Designing a minibinder against an FHA domain-containing protein

The target is an FHA domain-containing protein from Pseudomonadota.

Target sequence: MAILAQLVDDVVVSKFDLKPGQLTIGRHPDNDVMIDDISVSGHHAVIEVVSSKYLDGALEFFIVDKGSKNGTFINEQSVNERERLVDGDVVRLAWNKFKLIDDGGNQLASTAHVLQ

Starting binder sequence: SKIQEVEDLVDEYQDNGGVLEPSLYEALNIPLAMAKKHRRRLENGEGDQELSRRIYRIALKLLEIIIAILRPMVAEARRRKRERGEDDDNQ

This is the structural model for those sequences.
């Protein structure tokens, strides 16, 4: 199970399920995740969720900046066009923060670690 | 609407090279959020309707002031962009 958790002052205030496909994020109400904030572009970014070819049930995540005016960042590093996201990454759209939480990948990794 | 006009002006400002400084962002965000919240409450019949009407009216008056400030800022940003574009094309 994977979610995008919205953070305000480091507190999770909203959660959005991440399923294979695209999750659109922006100020415009047509987005899957609407951010009602003037600093966020109308169609700011997209999270792409792809089923892993190599690990059944695992998901891969990417973020695509759609020409945002105030930027898209992963762990405070600017995203030009498209970048990979991993569990625990903090995504910032202008002044709005989210955290990627991927328990499916963690659960599988934790199982492998225990078996060592 | 005044909310849409502010949002459109901010978009135009940034499209023309204007920078949304943190102090400008804070000054815009609070009255916009107040107006949007209480418009939603009025439309949905939620909460104290008289209080929401009063807050909404105050927020709209603040947005009018903001619009009056933003318009000359946008005009100046547009003028500067035209000058940069003409200068760049001719170089």
């Amino acid at each position: 199970m994977a979610i995008l958790a919205q953070l305000v002052d480091d507190v999770v205030v909203s959660k959005f399920d991440l399923k294979p496909g695209q999750l659109t994020i922006g100020r415009h109400p047509d987005n899957d995740v609407m951010i009602d904030d003037i600093s966020v572009s109308g169609h700011h970014a997209v999270i792409e969720v792809v089923s892993s070819k190599y690990l059944d049930g695992a998901l891969e995540f990417f973020i695509v900046d759609k020409g945002s005016k105030n930027g898209t960042f992963i762990n405070e590093q600017s995203v030009n066009e498209r970048e990979r996201l991993v569990d625990g990454d903090v995504v910032r759209l202008a002044w709005n923060k989210f955290k990627l939480i991927d328990d499916g990948g963690n659960q599988l990794a934790s199982t492998a670690h225990v078996l060592q | 609407s005044k909310i849409q006009e502010v949002e459109d002006l901010v978009d135009e400002y940034q499209d023309n090279g204007g920078v949304l400084e943190p102090s400008l962002y804070e000054a815009l965000n609070i009255p916009l959020a107040m107006a949007k919240k209480h418009r939603r409450r009025l439309e949905n019949g939620e909460g104290d309707q008289e209080l929401s009407r009063r807050i909404y009216r105050i927020a709209l008056k603040l947005l009018e002031i903001i619009i009056a400030i933003l318009r000359p800022m946008v005009a100046e940003a547009r003028r500067r962009k035209r000058e940069r574009g003409e200068d760049d094309d001719n170089q």

Every structure and binding effect described here is computed, and none is measured.

Design 1. Problem: What happens when the starting binder's first helix takes a swap of glutamate 7 to phenylalanine? Solution: Predicted affinity decreases. Glu7 rests against target Ile38, close to the like charge of target Asp36. Removing that charge might seem helpful, but the Phe7 binder cannot be placed reliably on the target, so its contacts offer no explanation. The starting binder remains the current lead.

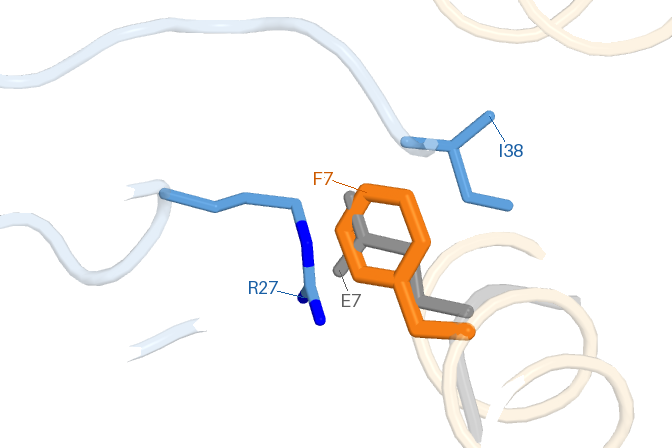
Glutamate 7 to phenylalanine near target Arg27 and Ile38, with the old side chain in gray, the new one in orange and target residues in blue. In every panel, a dashed line is a polar contact in that particular model; only those that persist from model to model count as bonds in the text.

Design 2. Problem: How does swapping leucine 32 to aspartate, in the binder's second helix, affect binding? Solution: The predicted effect is negative. Leu32 makes a hydrophobic contact with target Ile38, whereas Asp32 leaves the modelled complex uncertain. A short, charged side chain is probably a poor partner for isoleucine.

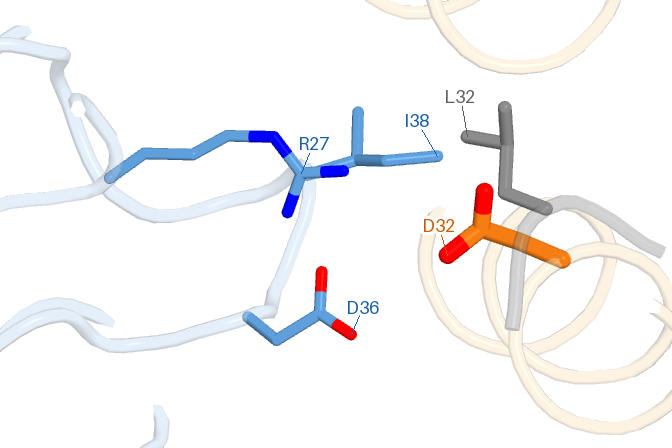
Leucine 32 to aspartate, with target Arg27, Asp36 and Ile38.

Design 3. Problem: What about lysine 36 to histidine, one turn further along? Solution: Affinity is predicted to decrease. Lys36 lies against target Asp36 and forms a salt bridge with it, while no dependable binding arrangement emerges for His36. Histidine is shorter and mostly neutral, so it likely cannot replace that charge pair.

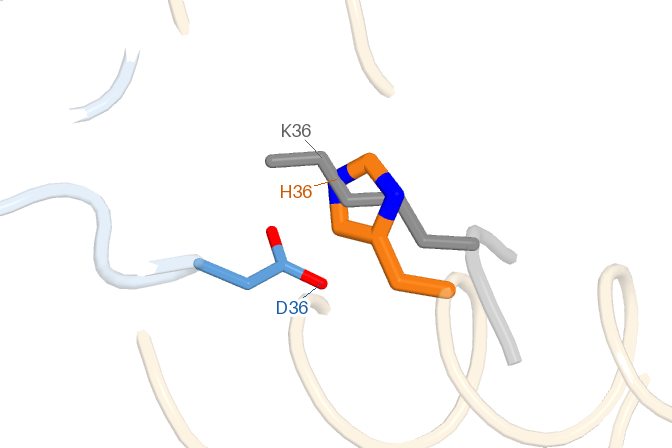
Lysine 36 to histidine, beside target Asp36.

Design 4. Problem: What does swapping leucine 20 to alanine do in the loop between the binder's first two helices? Solution: Predicted affinity is about the same. Ala20 loses the leucine's contacts with target Ser39 and Trp95. Meanwhile, binder Tyr25 moves its hydrogen bond from target Asp37 to target Asn70, binder Asn29 bonds to Asp37 instead, and binder Leu28 meets target Ile38. These shifts may offset the loss, but the swap is not kept.

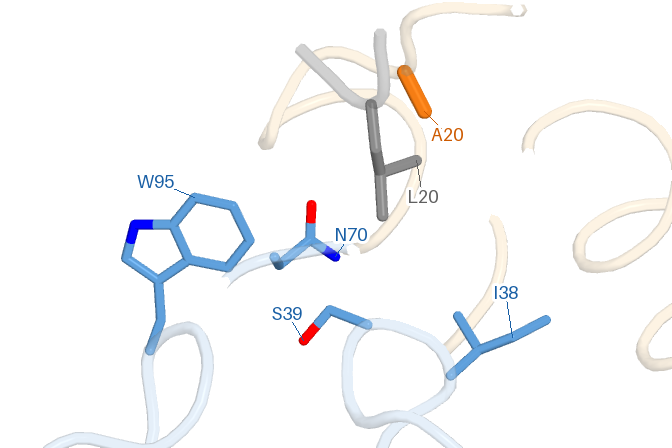
Leucine 20 to alanine, with target Ile38, Ser39, Asn70 and Trp95.

Design 5. Problem: How does the binder respond to proline 22 to arginine, early in its second helix? Solution: Predicted affinity increases. Pro22 only grazes target Trp95, whereas Arg22 lies against it. Arginine's long chain and flat, positive tip suit an aromatic ring, which may explain the gain. This design becomes the current lead.

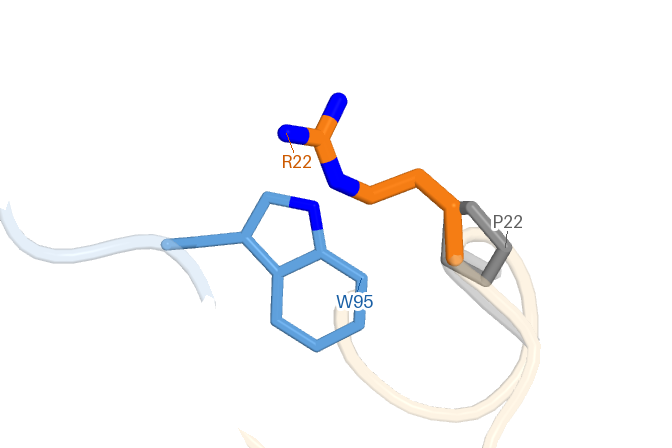
Proline 22 to arginine, beside target Trp95.

Design 6. Problem: What follows from swapping tyrosine 25 to histidine in the same helix? Solution: The predicted effect is strongly negative. Tyr25 hydrogen-bonds to target Asp37 and nestles among that residue, Ile38, Ser39 and Trp95. With His25, the binder's placement becomes unreliable. The smaller, more polar ring probably fills this site poorly.

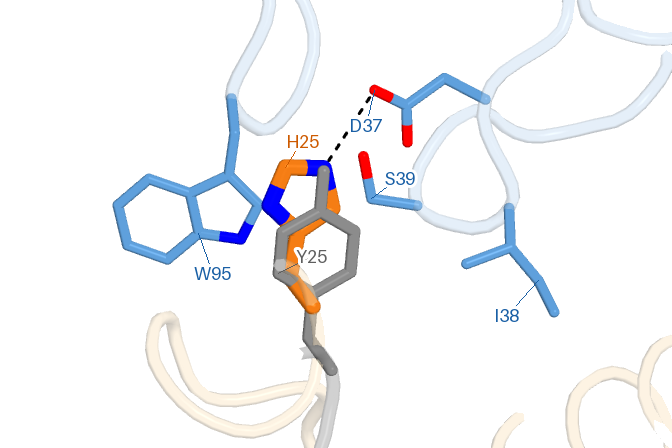
Tyrosine 25 to histidine, with target Asp37, Ile38, Ser39 and Trp95.

Design 7. Problem: What is the effect of alanine 33 to arginine, also in the second helix? Solution: Predicted affinity holds steady. Ala33 has no lasting contact with the target, and Arg33 only brushes target Asp36. The opposite charges apparently engage too little to matter here, and the current lead keeps its alanine.

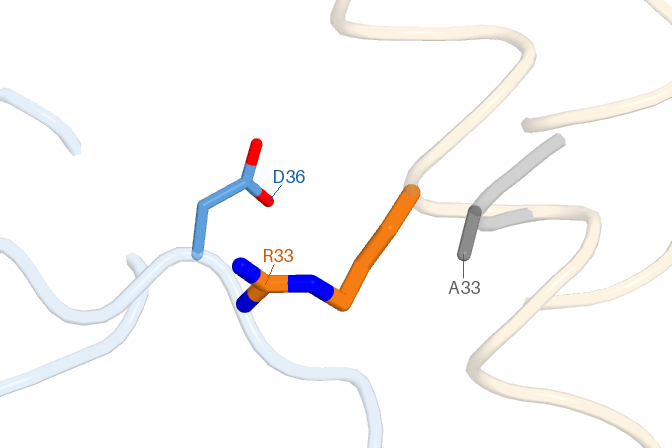
Alanine 33 to arginine, near target Asp36.

Design 8. Problem: How does aspartate 15 to glutamine fare in the binder's first helix? Solution: Predicted affinity decreases. Asp15 forms a salt bridge with target Lys69, but neutral Gln15 finds no consistent partner. Losing the charge pair is the likely cost.

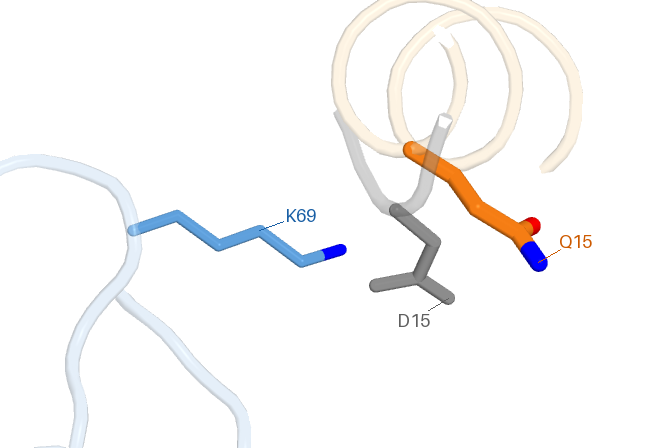
Aspartate 15 to glutamine, near target Lys69.

Design 9. Problem: What happens with a swap of the binder's tyrosine 25 to phenylalanine? Solution: Predicted affinity increases sharply. Without the hydroxyl, the ring lets go of target Asp37, keeps target Ile38, Ser39 and Trp95, and adds target Asn70. Binder Asn29 now sits against Asp37 and hydrogen-bonds to both it and the Ile38 backbone. Binder Glu7 is no longer close to the like charge of target Asp36, although binder Leu20 and Lys36 each lose some contact. Phenylalanine plausibly fits the site better while leaving the polar bonds to Asn29. This becomes the current lead, carrying Arg22 and Phe25.

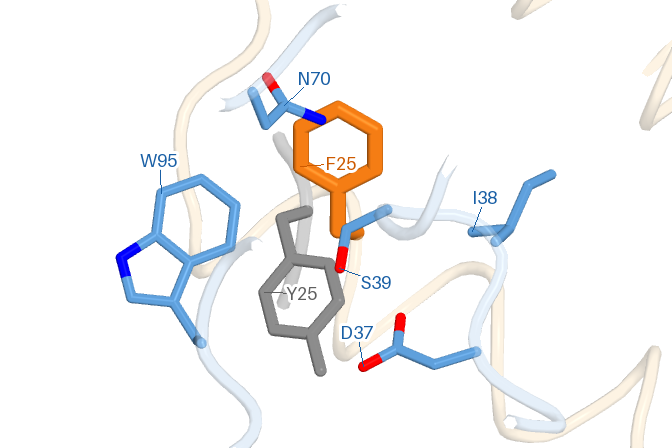
Tyrosine 25 to phenylalanine, with target Asp37, Ile38, Ser39, Asn70 and Trp95.

Design 10. Problem: What does arginine 54 to leucine do in the binder's third helix? Solution: The predicted effect is neutral. Neither side chain holds a contact with the target. A salt bridge appears elsewhere, between binder Glu7 and target Arg27, but brings no clear benefit, and the swap is set aside.

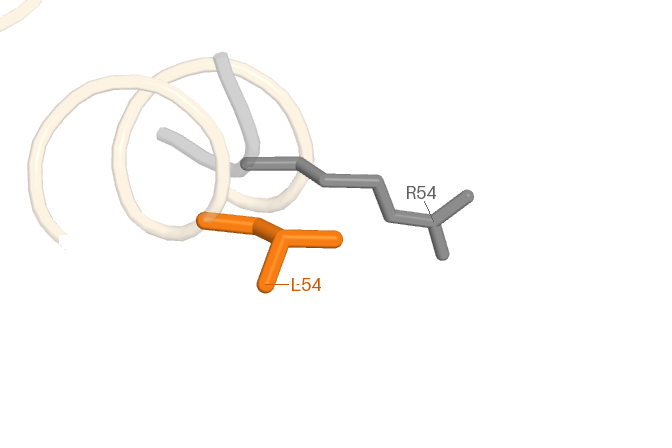
Arginine 54 to leucine, with no target residue close enough to draw.

Design 11. Problem: How does alanine 33 to arginine fare with Phe25 in the binder? Solution: The predicted effect is positive. Where alanine has no stable contact, Arg33 now leans on target Asp36 and hydrogen-bonds to its backbone. Binder Glu7 also settles against target Arg27 in a salt bridge. The contrast with design 7 suggests that Phe25 shifts the interface enough for the arginine to engage. Arg33 joins the current lead.

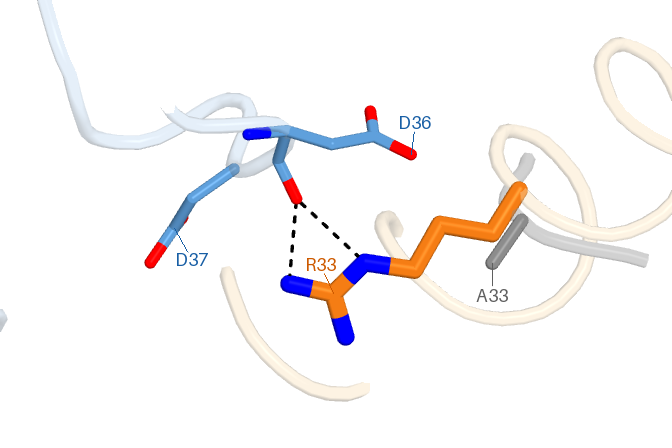
Alanine 33 to arginine, with target Asp36 and Asp37.

Design 12. Problem: What does arginine 54 to leucine do in this updated binder? Solution: Predicted affinity is again essentially unchanged. Position 54 stays away from the target with either side chain, so the current lead retains Arg54.

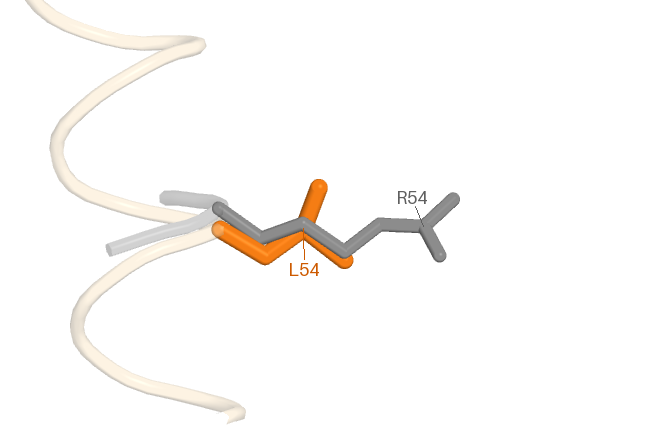
Arginine 54 to leucine, with no target residue within drawing range.

Design 13. Problem: What comes of swapping aspartate 87 to proline, late in the binder's third helix? Solution: There is no appreciable change in predicted affinity. Neither residue engages the target. Proline can disrupt a helix, but that may matter little so near the chain's end. The swap is not carried forward.

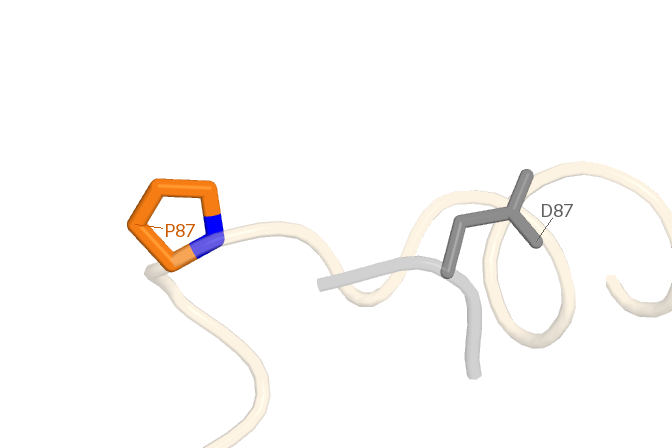
Aspartate 87 to proline, with the old binder laid onto the new pose and no target residue close enough to draw.

Design 14. Problem: How does the binder respond to phenylalanine 25 to leucine? Solution: Predicted affinity decreases steeply. Leu25 still touches target Ile38, Ser39 and Trp95 but misses target Asn70, and binder Glu7 loses its hold on target Arg27. Hydrophobicity alone seems insufficient here without the reach and flat face of the phenyl ring.

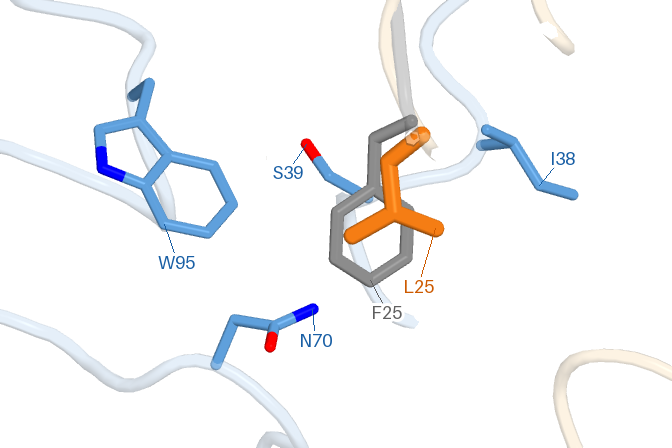
Phenylalanine 25 to leucine, with target Ile38, Ser39, Asn70 and Trp95.

Design 15. Problem: What about glutamate 7 to tyrosine in the binder's first helix? Solution: Predicted affinity stays level. Tyr7 keeps the glutamate's contacts with target Arg27 and Ile38 but gives up the salt bridge to Arg27. The ring's broad surface may compensate for the lost charge pair. The current lead keeps Glu7.

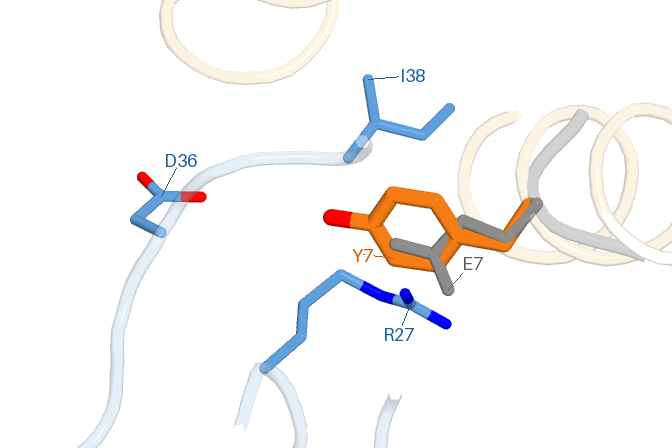
Glutamate 7 to tyrosine, with target Arg27, Asp36 and Ile38.

Design 16. Problem: What is the effect of swapping the binder's phenylalanine 25 to histidine? Solution: A large decrease in affinity is predicted. Like leucine, histidine reaches target Ile38, Ser39 and Trp95 but loses target Asn70. Together with design 6, this suggests that the site prefers a larger, less polar ring.

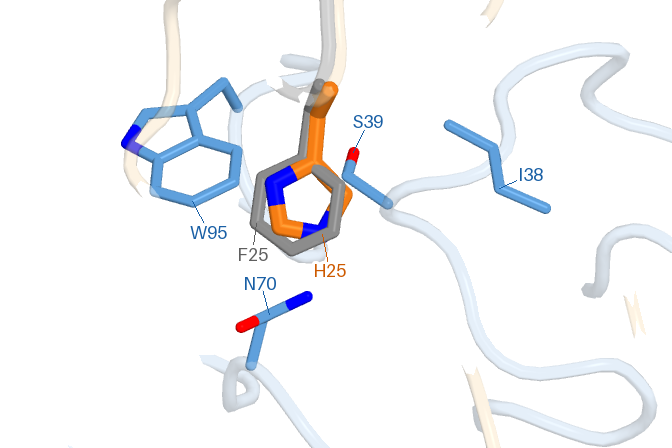
Phenylalanine 25 to histidine, with target Ile38, Ser39, Asn70 and Trp95.

Design 17. Problem: What follows from aspartate 11 to arginine in the binder's first helix? Solution: The predicted effect is strongly negative. In the current lead, Asp11 only skims target Arg27 and Lys69. Arg11 holds no target contact, and binder Glu7 no longer sits snugly against target Arg27 and Ile38. Reversing the charge near two positive residues probably turns attraction into repulsion, which can act without close contact.

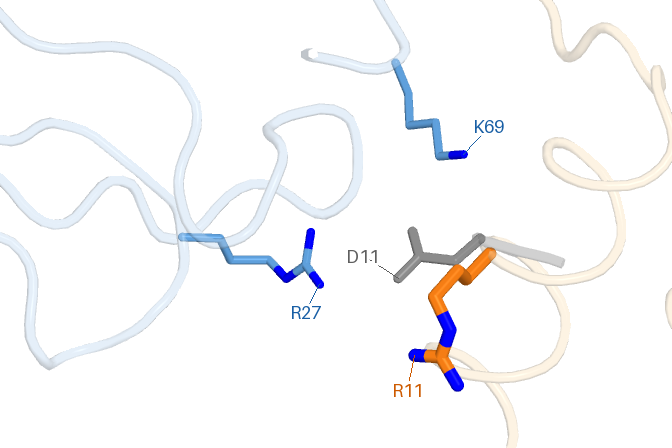
Aspartate 11 to arginine, near target Arg27 and Lys69.

Design 18. Problem: How does arginine 22 to aspartate fare in the binder's second helix? Solution: Predicted affinity decreases greatly. Both side chains rest against target Trp95, so the contacts alone do not explain the drop. A short, negative side chain may be a much poorer match than arginine for the electron-rich face of tryptophan.

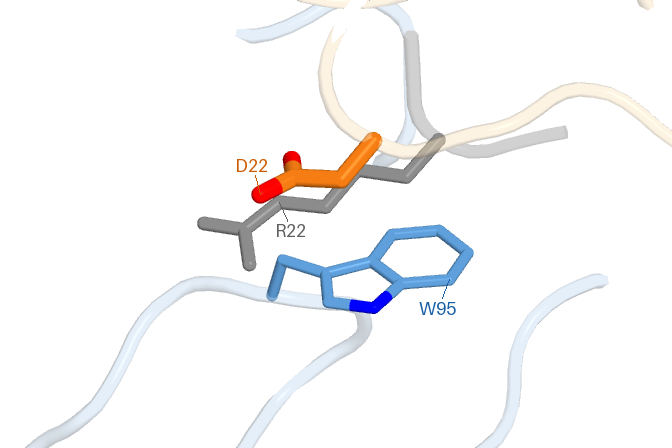
Arginine 22 to aspartate, beside target Trp95.

Design 19. Problem: What does leucine 32 to aspartate do in the current lead? Solution: The predicted effect is negative, as in design 2. The leucine's contact with target Ile38 disappears, and Asp32 sits near the negative charge of target Asp36. Lost hydrophobic contact and added repulsion likely both contribute.

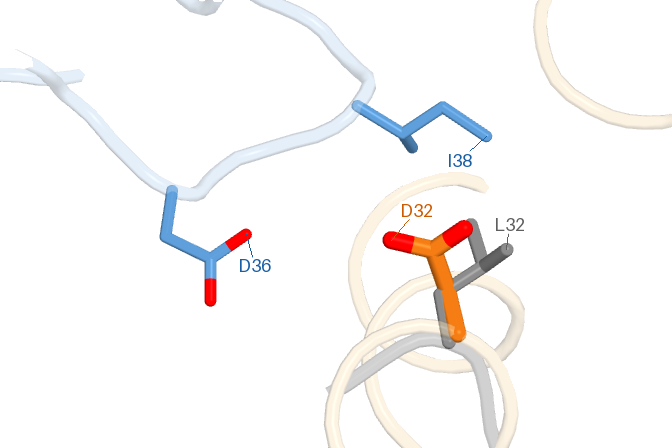
Leucine 32 to aspartate, with target Asp36 and Ile38.

The best binder overall is design 11, which combines proline 22 to arginine, tyrosine 25 to phenylalanine and alanine 33 to arginine. Its predicted affinity is far above that of the starting binder, and its interface is modelled with confidence.

Final binder sequence: SKIQEVEDLVDEYQDNGGVLERSLFEALNIPLRMAKKHRRRLENGEGDQELSRRIYRIALKLLEIIIAILRPMVAEARRRKRERGEDDDNQ

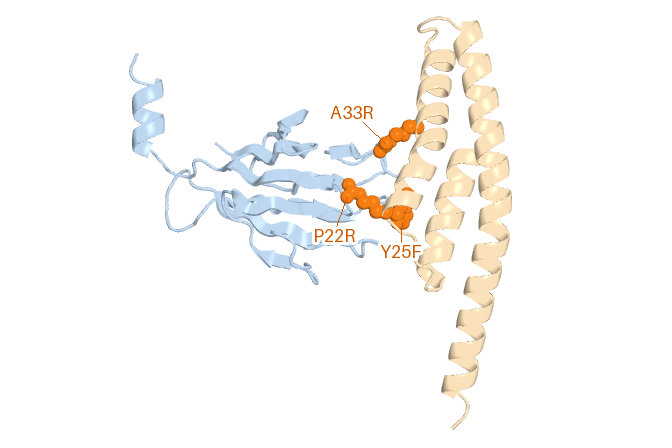
The whole final complex, with the target in pale blue, the binder in pale orange and the side chains that differ from the start as orange spheres.

Against this target's loops, the predictions favor a hydrophobic center presented by the binder's first two helices. Position 25 does best with phenylalanine, which spans target Ile38, Ser39, Asn70 and Trp95, while tyrosine, leucine and histidine all fall far behind. Binder Val10 and Leu32 also cover Ile38, and binder Asn29 supplies hydrogen bonds to target Asp37 and the Ile38 backbone, though positions 10 and 29 are not varied here.

Around that center, the predictions favor complementary side chains on the binder: arginine at 22 against target Trp95, aspartate at 15 facing target Lys69, and aspartate at 11 near target Arg27 and Lys69. Target Asp36 is best met by long, positive side chains, with lysine at 36 and, once Phe25 is present, arginine at 33. Position 7 accepts glutamate or tyrosine beside target Arg27 in the final binder, although phenylalanine there lowers the starting binder's predicted affinity.

The binder swaps that the predictions disfavor also include a negative charge at 22 or 32, a positive charge at 11, and those that give up the salt bridges at 15 or 36. The swaps at loop position 20 and at the distant positions 54 and 87 make little predicted difference.